Substitutions in a nanobody against a Variovorax monooxygenase

The target is an antibiotic biosynthesis monooxygenase from an unclassified Variovorax.

Target sequence: MTKRNTEKILRTYGFWILSSLRDECREFLEATTLKELIGSPGNLRSVALFRDQEDGTVEVVIMALWDSMDSVKAFLGKQDLRKPRIDPTIDAKLFDREPYVRQYSLSDPDALALIPPSWR

Starting nanobody, numbered sequentially: QVQLQESGGGLVQPGGSLRLSCAASGRGSGGKRMSWFRQAPGKEREFVAVANWDRGVTFYADSVQGRFTVSRDDAKNTVYLQMNSLKPEDTAVYYCAIRVYDDFGYSLRYWGQGTQVTVSS

Every structure and binding outcome here is predicted from a modeled interface rather than measured.

Against the target, R55->Y with F59->Y in CDR2 makes for an essentially unchanged binder in the model. Binder R55 forms a salt bridge and a hydrogen bond with target D91 but sits near the like charge of target R97. Tyrosine instead lies against target L94, F95 and D96 and hydrogen bonds to R97, apparently an even trade. Either ring at binder position 59 meets target L18 and G56. The starting nanobody remains the parent sequence.

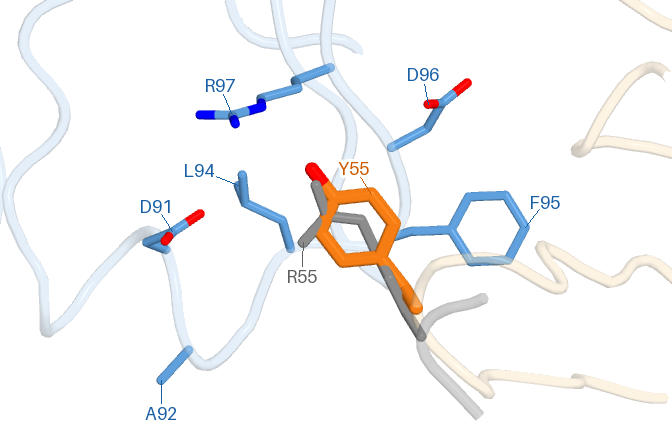
R55->Y near target D91, F95 and R97, with the old side chain gray, the new one orange and target residues blue. Dashes in these pictures mark polar contacts in a single prediction; the description keeps to bonds found in a majority of the models.

The predicted outcome of V50->E, N52->S, R55->T and Y101->I for engagement of the target is a loss. The variant cannot be placed reliably, so only the old contacts offer clues. Binder V50 and N52 rest against target F95, while binder N52, R55 and Y101 hydrogen bond to the target backbone. Disturbing these together is probably costly, and the substitutions are dropped.

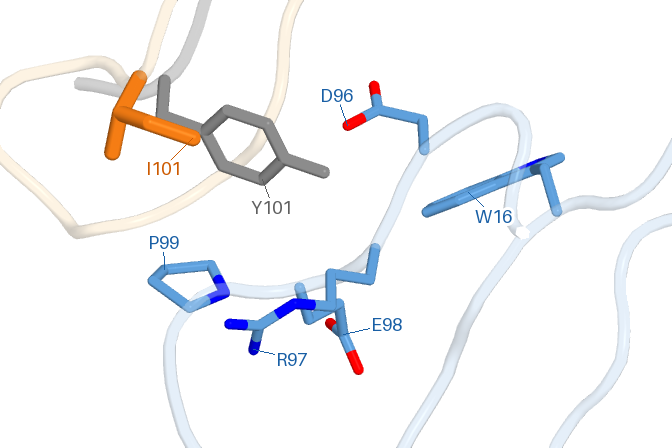
Y101->I near target W16, R97, E98 and P99.

Relative to the parent sequence, R33->Q, R55->M, V57->G and F59->W are predicted to disfavor complex formation. No dependable bound structure emerges. Binder R33 in CDR1 normally pairs with target D55 and D96, which neutral glutamine cannot match electrostatically, and glycine removes the side chain that binder V57 sets against target F95. Either could contribute. The parent sequence stays.

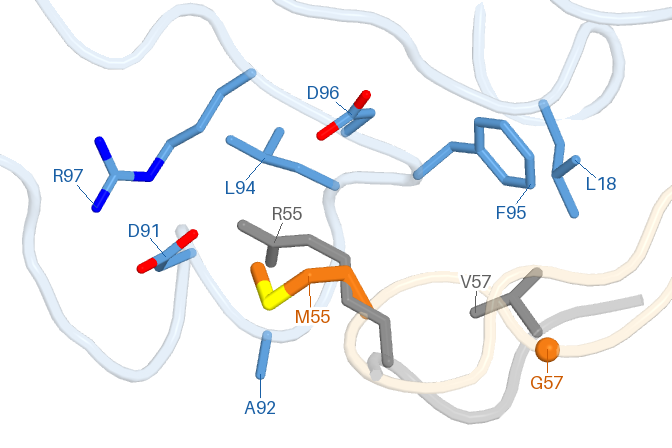
R55->M and V57->G laid onto the parent's pose, near target L18, D91 and F95.

Due to Y101->F and S107->P in CDR3, the modeled interaction is reinforced. Binder F101 gives up the hydrogen bond to the backbone of target R97 but keeps target E98 and P99 and adds W16. Binder P107 only grazes target E98 and R102, where serine had no lasting contact, and may stiffen the loop. Binder R99 also reaches target W16, and binder R55 bonds to the backbone of target L94. Both substitutions enter the parent sequence.

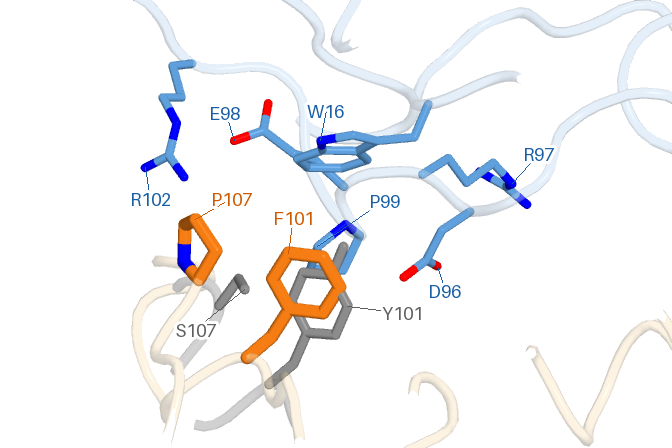
Y101->F and S107->P near target W16, E98, P99 and R102.

F104->I with G105->A is expected to make a looser binder than the parent sequence. The variant's placement is uncertain. In the parent, binder F104 merely brushes target R102, whereas the backbone of binder G105 hydrogen bonds to it. Glycine may allow a loop shape that alanine resists, although this pair cannot separate the two substitutions. Neither is kept.

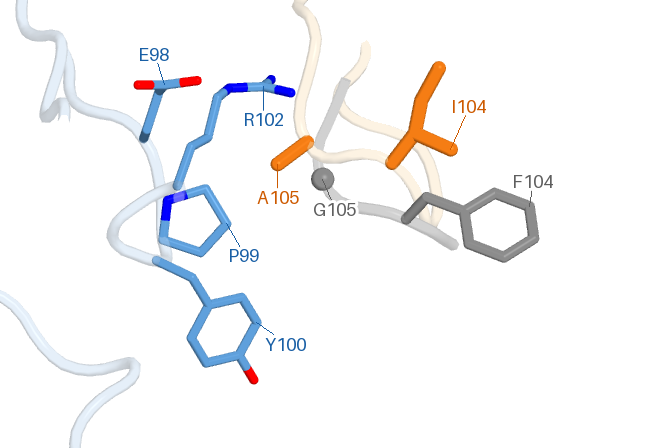
F104->I and G105->A near target Y100 and R102.

The variant with R55->Q, F101->Y, G105->S and Y106->Q is predicted to bind far less tightly than the parent sequence. It yields no trustworthy complex. The substitutions remove the charge facing target D91, restore the hydroxyl at binder position 101, and replace both the glycine and the ring that engage target R102. These effects may add up, and the variant is discarded.

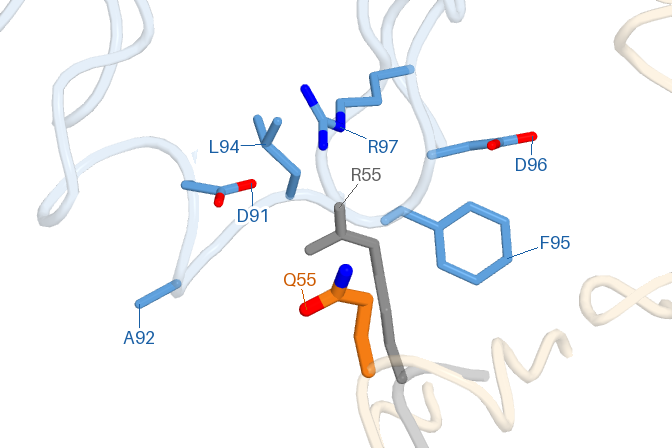
R55->Q near target D91, L94 and R97.

Against the target, V57->I with Y106->W makes for a better predicted binder. Binder I57 keeps valine's contact with target F95 and extends to target L18, suggesting a fuller fit to this hydrophobic patch. Binder W106 leans on target R102 as tyrosine did. The gain belongs to the pair, and both carry forward.

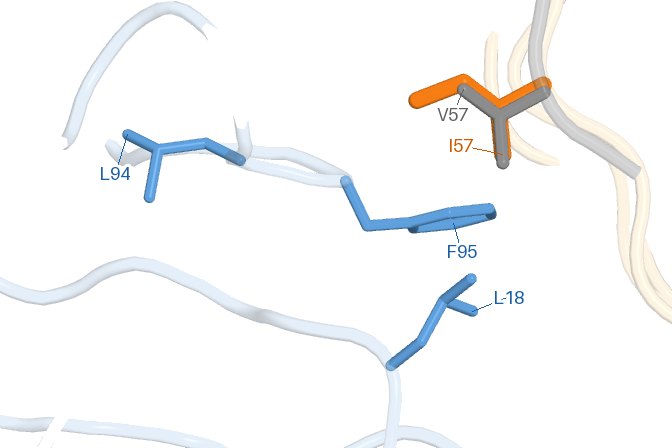
V57->I near target L18, L94 and F95.

The computed outcome of G28->I in CDR1 and D103->E in CDR3 is improved engagement. Binder position 28 has no persistent target contact before or after, and the longer binder E103 only just reaches target Y100. Binder R55 even loses its bond to target L94, and binder R99 its contact with target W16. The contacts do not explain the gain, but both substitutions join the parent sequence.

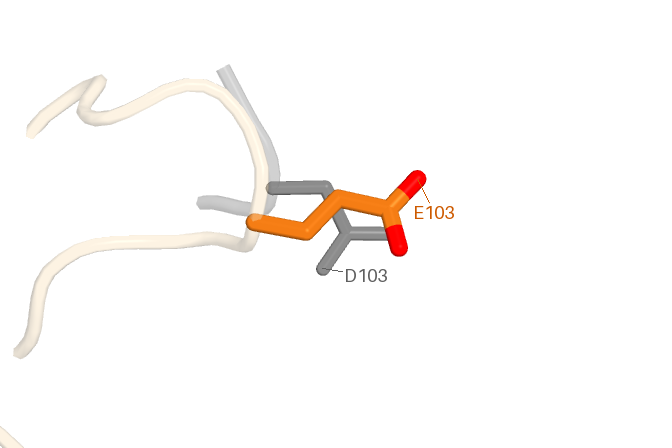
D103->E, with no target residue near enough to draw.

In the model, V100->Q with W106->N seems to leave complex formation largely unaffected. Neither residue at binder position 100 holds onto the target. Asparagine gives up most of tryptophan's contact with target R102, while binder R99 regains target W16. A large ring at binder position 106 therefore looks dispensable. The parent sequence is retained.

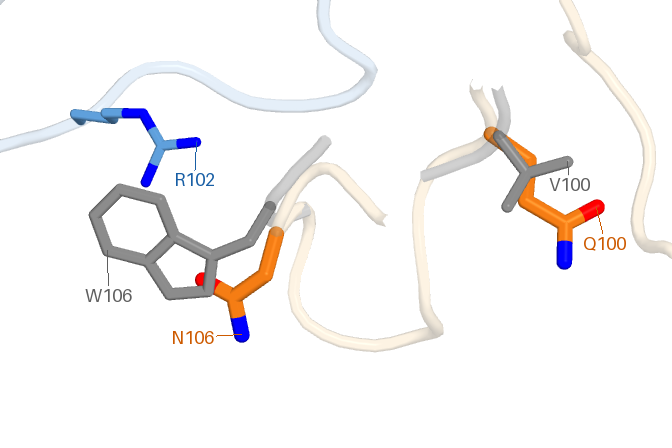
V100->Q and W106->N, with target R102.

Due to R99->Q and W106->L, the predicted interaction is undermined. Glutamine loses the salt bridge from binder R99 to target D96 and only skims target W16, while leucine hardly reaches target R102. Binder R33 also loses its bridge to target D96, and binder G105 its bond to target R102. New contacts from binder F37 and R55 apparently cannot compensate, and the pair is dropped.

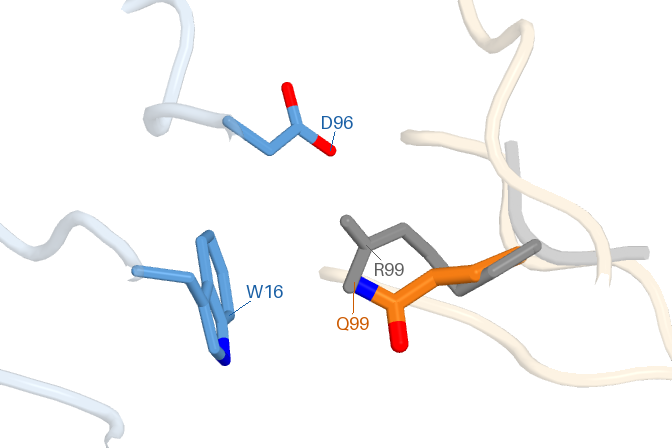
R99->Q near target W16 and D96.

R99->Q with F104->R is expected to make the binder looser than the parent sequence. Binder position 104 stays marginal with either side chain. Target D96 again loses its bridges to binder R99 and R33, and binder R109 parts from target E54. The repeated pattern implicates R99->Q, though it never appears alone. Neither substitution is kept.

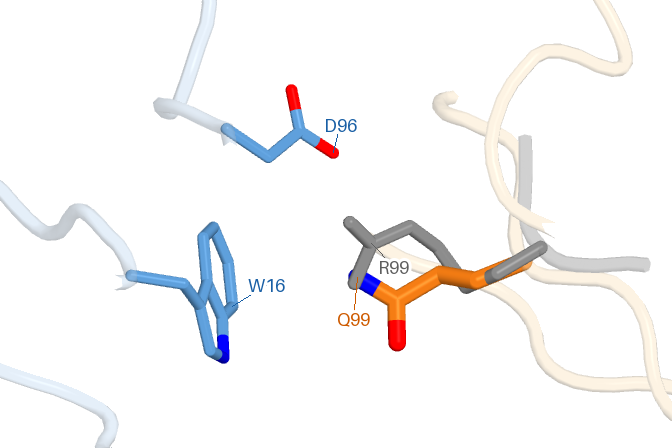
R99->Q in this variant, with target W16 and D96.

The variant with K32->Y, M34->A, W106->N and R109->K is predicted to bind more tightly than the parent sequence. Binder positions 32 and 34 have no stable target contact either way, binder N106 only brushes target R102, and binder K109 forfeits the salt bridge to target E54. Binder R99 returns to target W16, but the contacts otherwise leave the gain unexplained. An effect on loop shape is possible. All four substitutions carry forward.

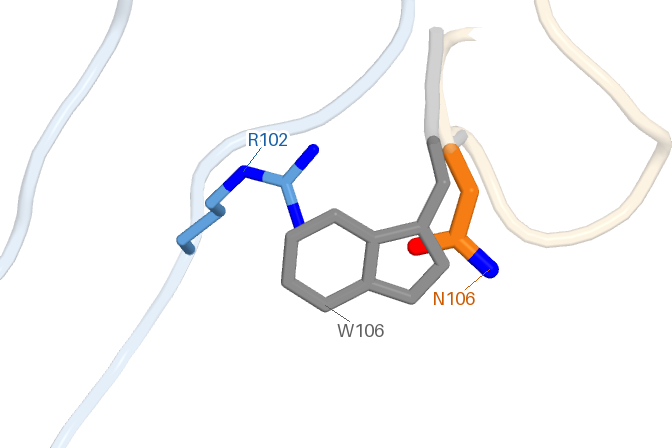
W106->N near target R102.

Against the target, V50->Y with N52->Y makes for a far worse predicted binder. The model finds no convincing way to seat it. In the parent, binder V50 fits against target D55 and F95, and binder N52 hydrogen bonds to the backbone of that F95. Two bulky rings probably overcrowd this spot. The parent sequence stands.

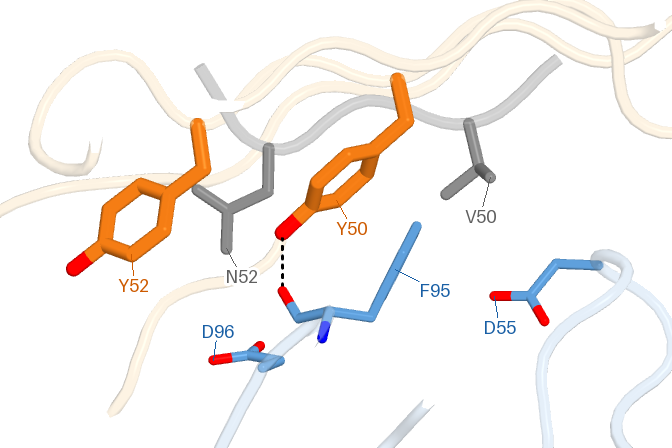
V50->Y and N52->Y near target D55, F95 and D96.

The predicted outcome of R55->F with F59->Y is a loss of engagement. Binder F55 lies along target L94 through R97 but abandons the bonds to target D91, while binder Y59 keeps the old contacts. Binder N52 gains a bond to target D96, and binder R99 slips from target W16. The earlier Y55 variant broke even, perhaps because its hydroxyl could bond to target R97, although its parent differed. This pair is dropped.

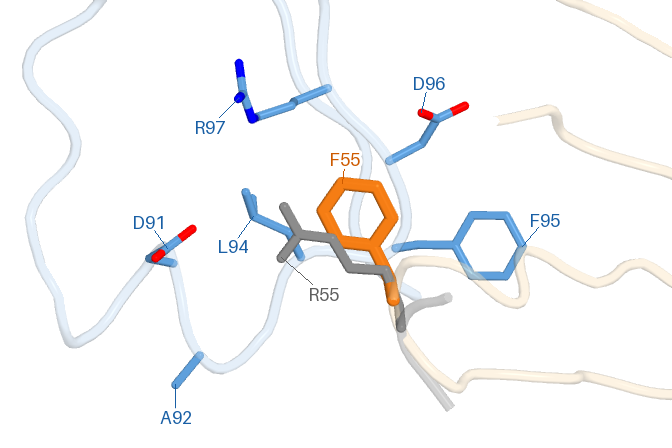
R55->F near target D91, L94, F95 and R97.

Relative to the parent sequence, I28->L, R99->K, V100->Q and F104->R are computed to disfavor complex formation. Binder positions 28, 100 and 104 still make little or no contact. Binder K99 keeps the positive charge yet misses target D96 and scarcely meets W16, and binder R33 loses a hydrogen bond to target T57. Arginine's reach and flat end group may matter beyond its charge. The variant is set aside.

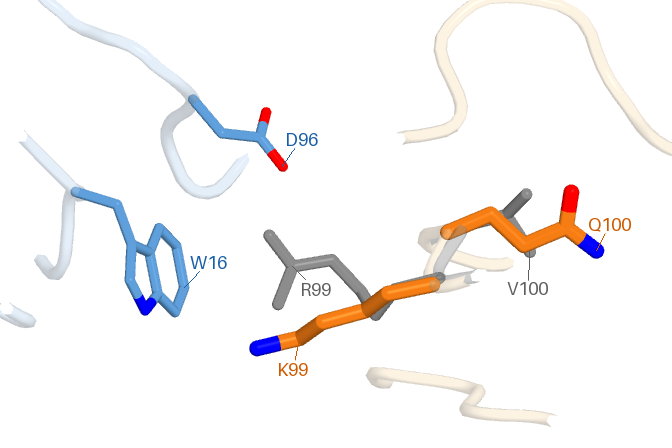
R99->K and V100->Q, with target W16 and D96.

The best design carries G28->I, K32->Y, M34->A, V57->I, Y101->F, D103->E, Y106->N, S107->P and R109->K. It is predicted to be a far better binder than the start, with a confidently modeled interface.

Final sequence: QVQLQESGGGLVQPGGSLRLSCAASGRISGGYRASWFRQAPGKEREFVAVANWDRGITFYADSVQGRFTVSRDDAKNTVYLQMNSLKPEDTAVYYCAIRVFDEFGNPLKYWGQGTQVTVSS

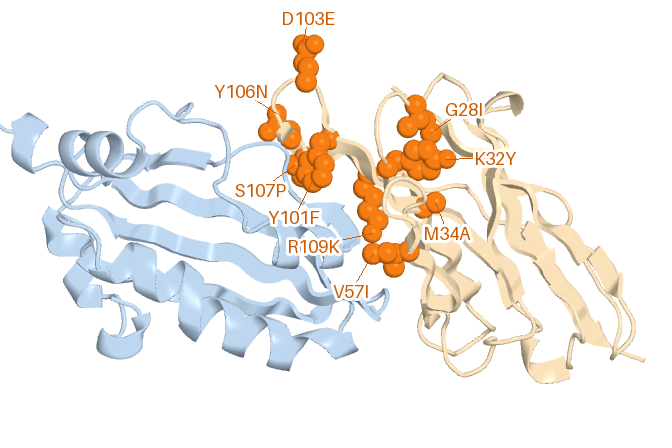
The final complex, with the target pale blue, the binder pale orange and side chains that differ from the start as orange spheres.

For this target, the predictions favor arginines facing its acidic residues: binder R33 at target D55 and D96, binder R99 at target D96, and framework R45 at target E54. Around target L18 and F95, they favor hydrophobic binder residues V50, I57 and F59, with N52 bonding to the target backbone. Binder position 55 seems to need a side chain that can hydrogen bond as well as pack. In CDR3, the favored design sets F101 against target W16 and P99 and keeps G105 for its backbone bond to target R102, while a ring at 106 and a salt bridge from 109 appear optional.

Because the substitutions come in groups, these preferences are inferences. Within that limit, the predictions argue against bulky rings at binder positions 50 and 52 and against replacing binder R33, R99 or G105.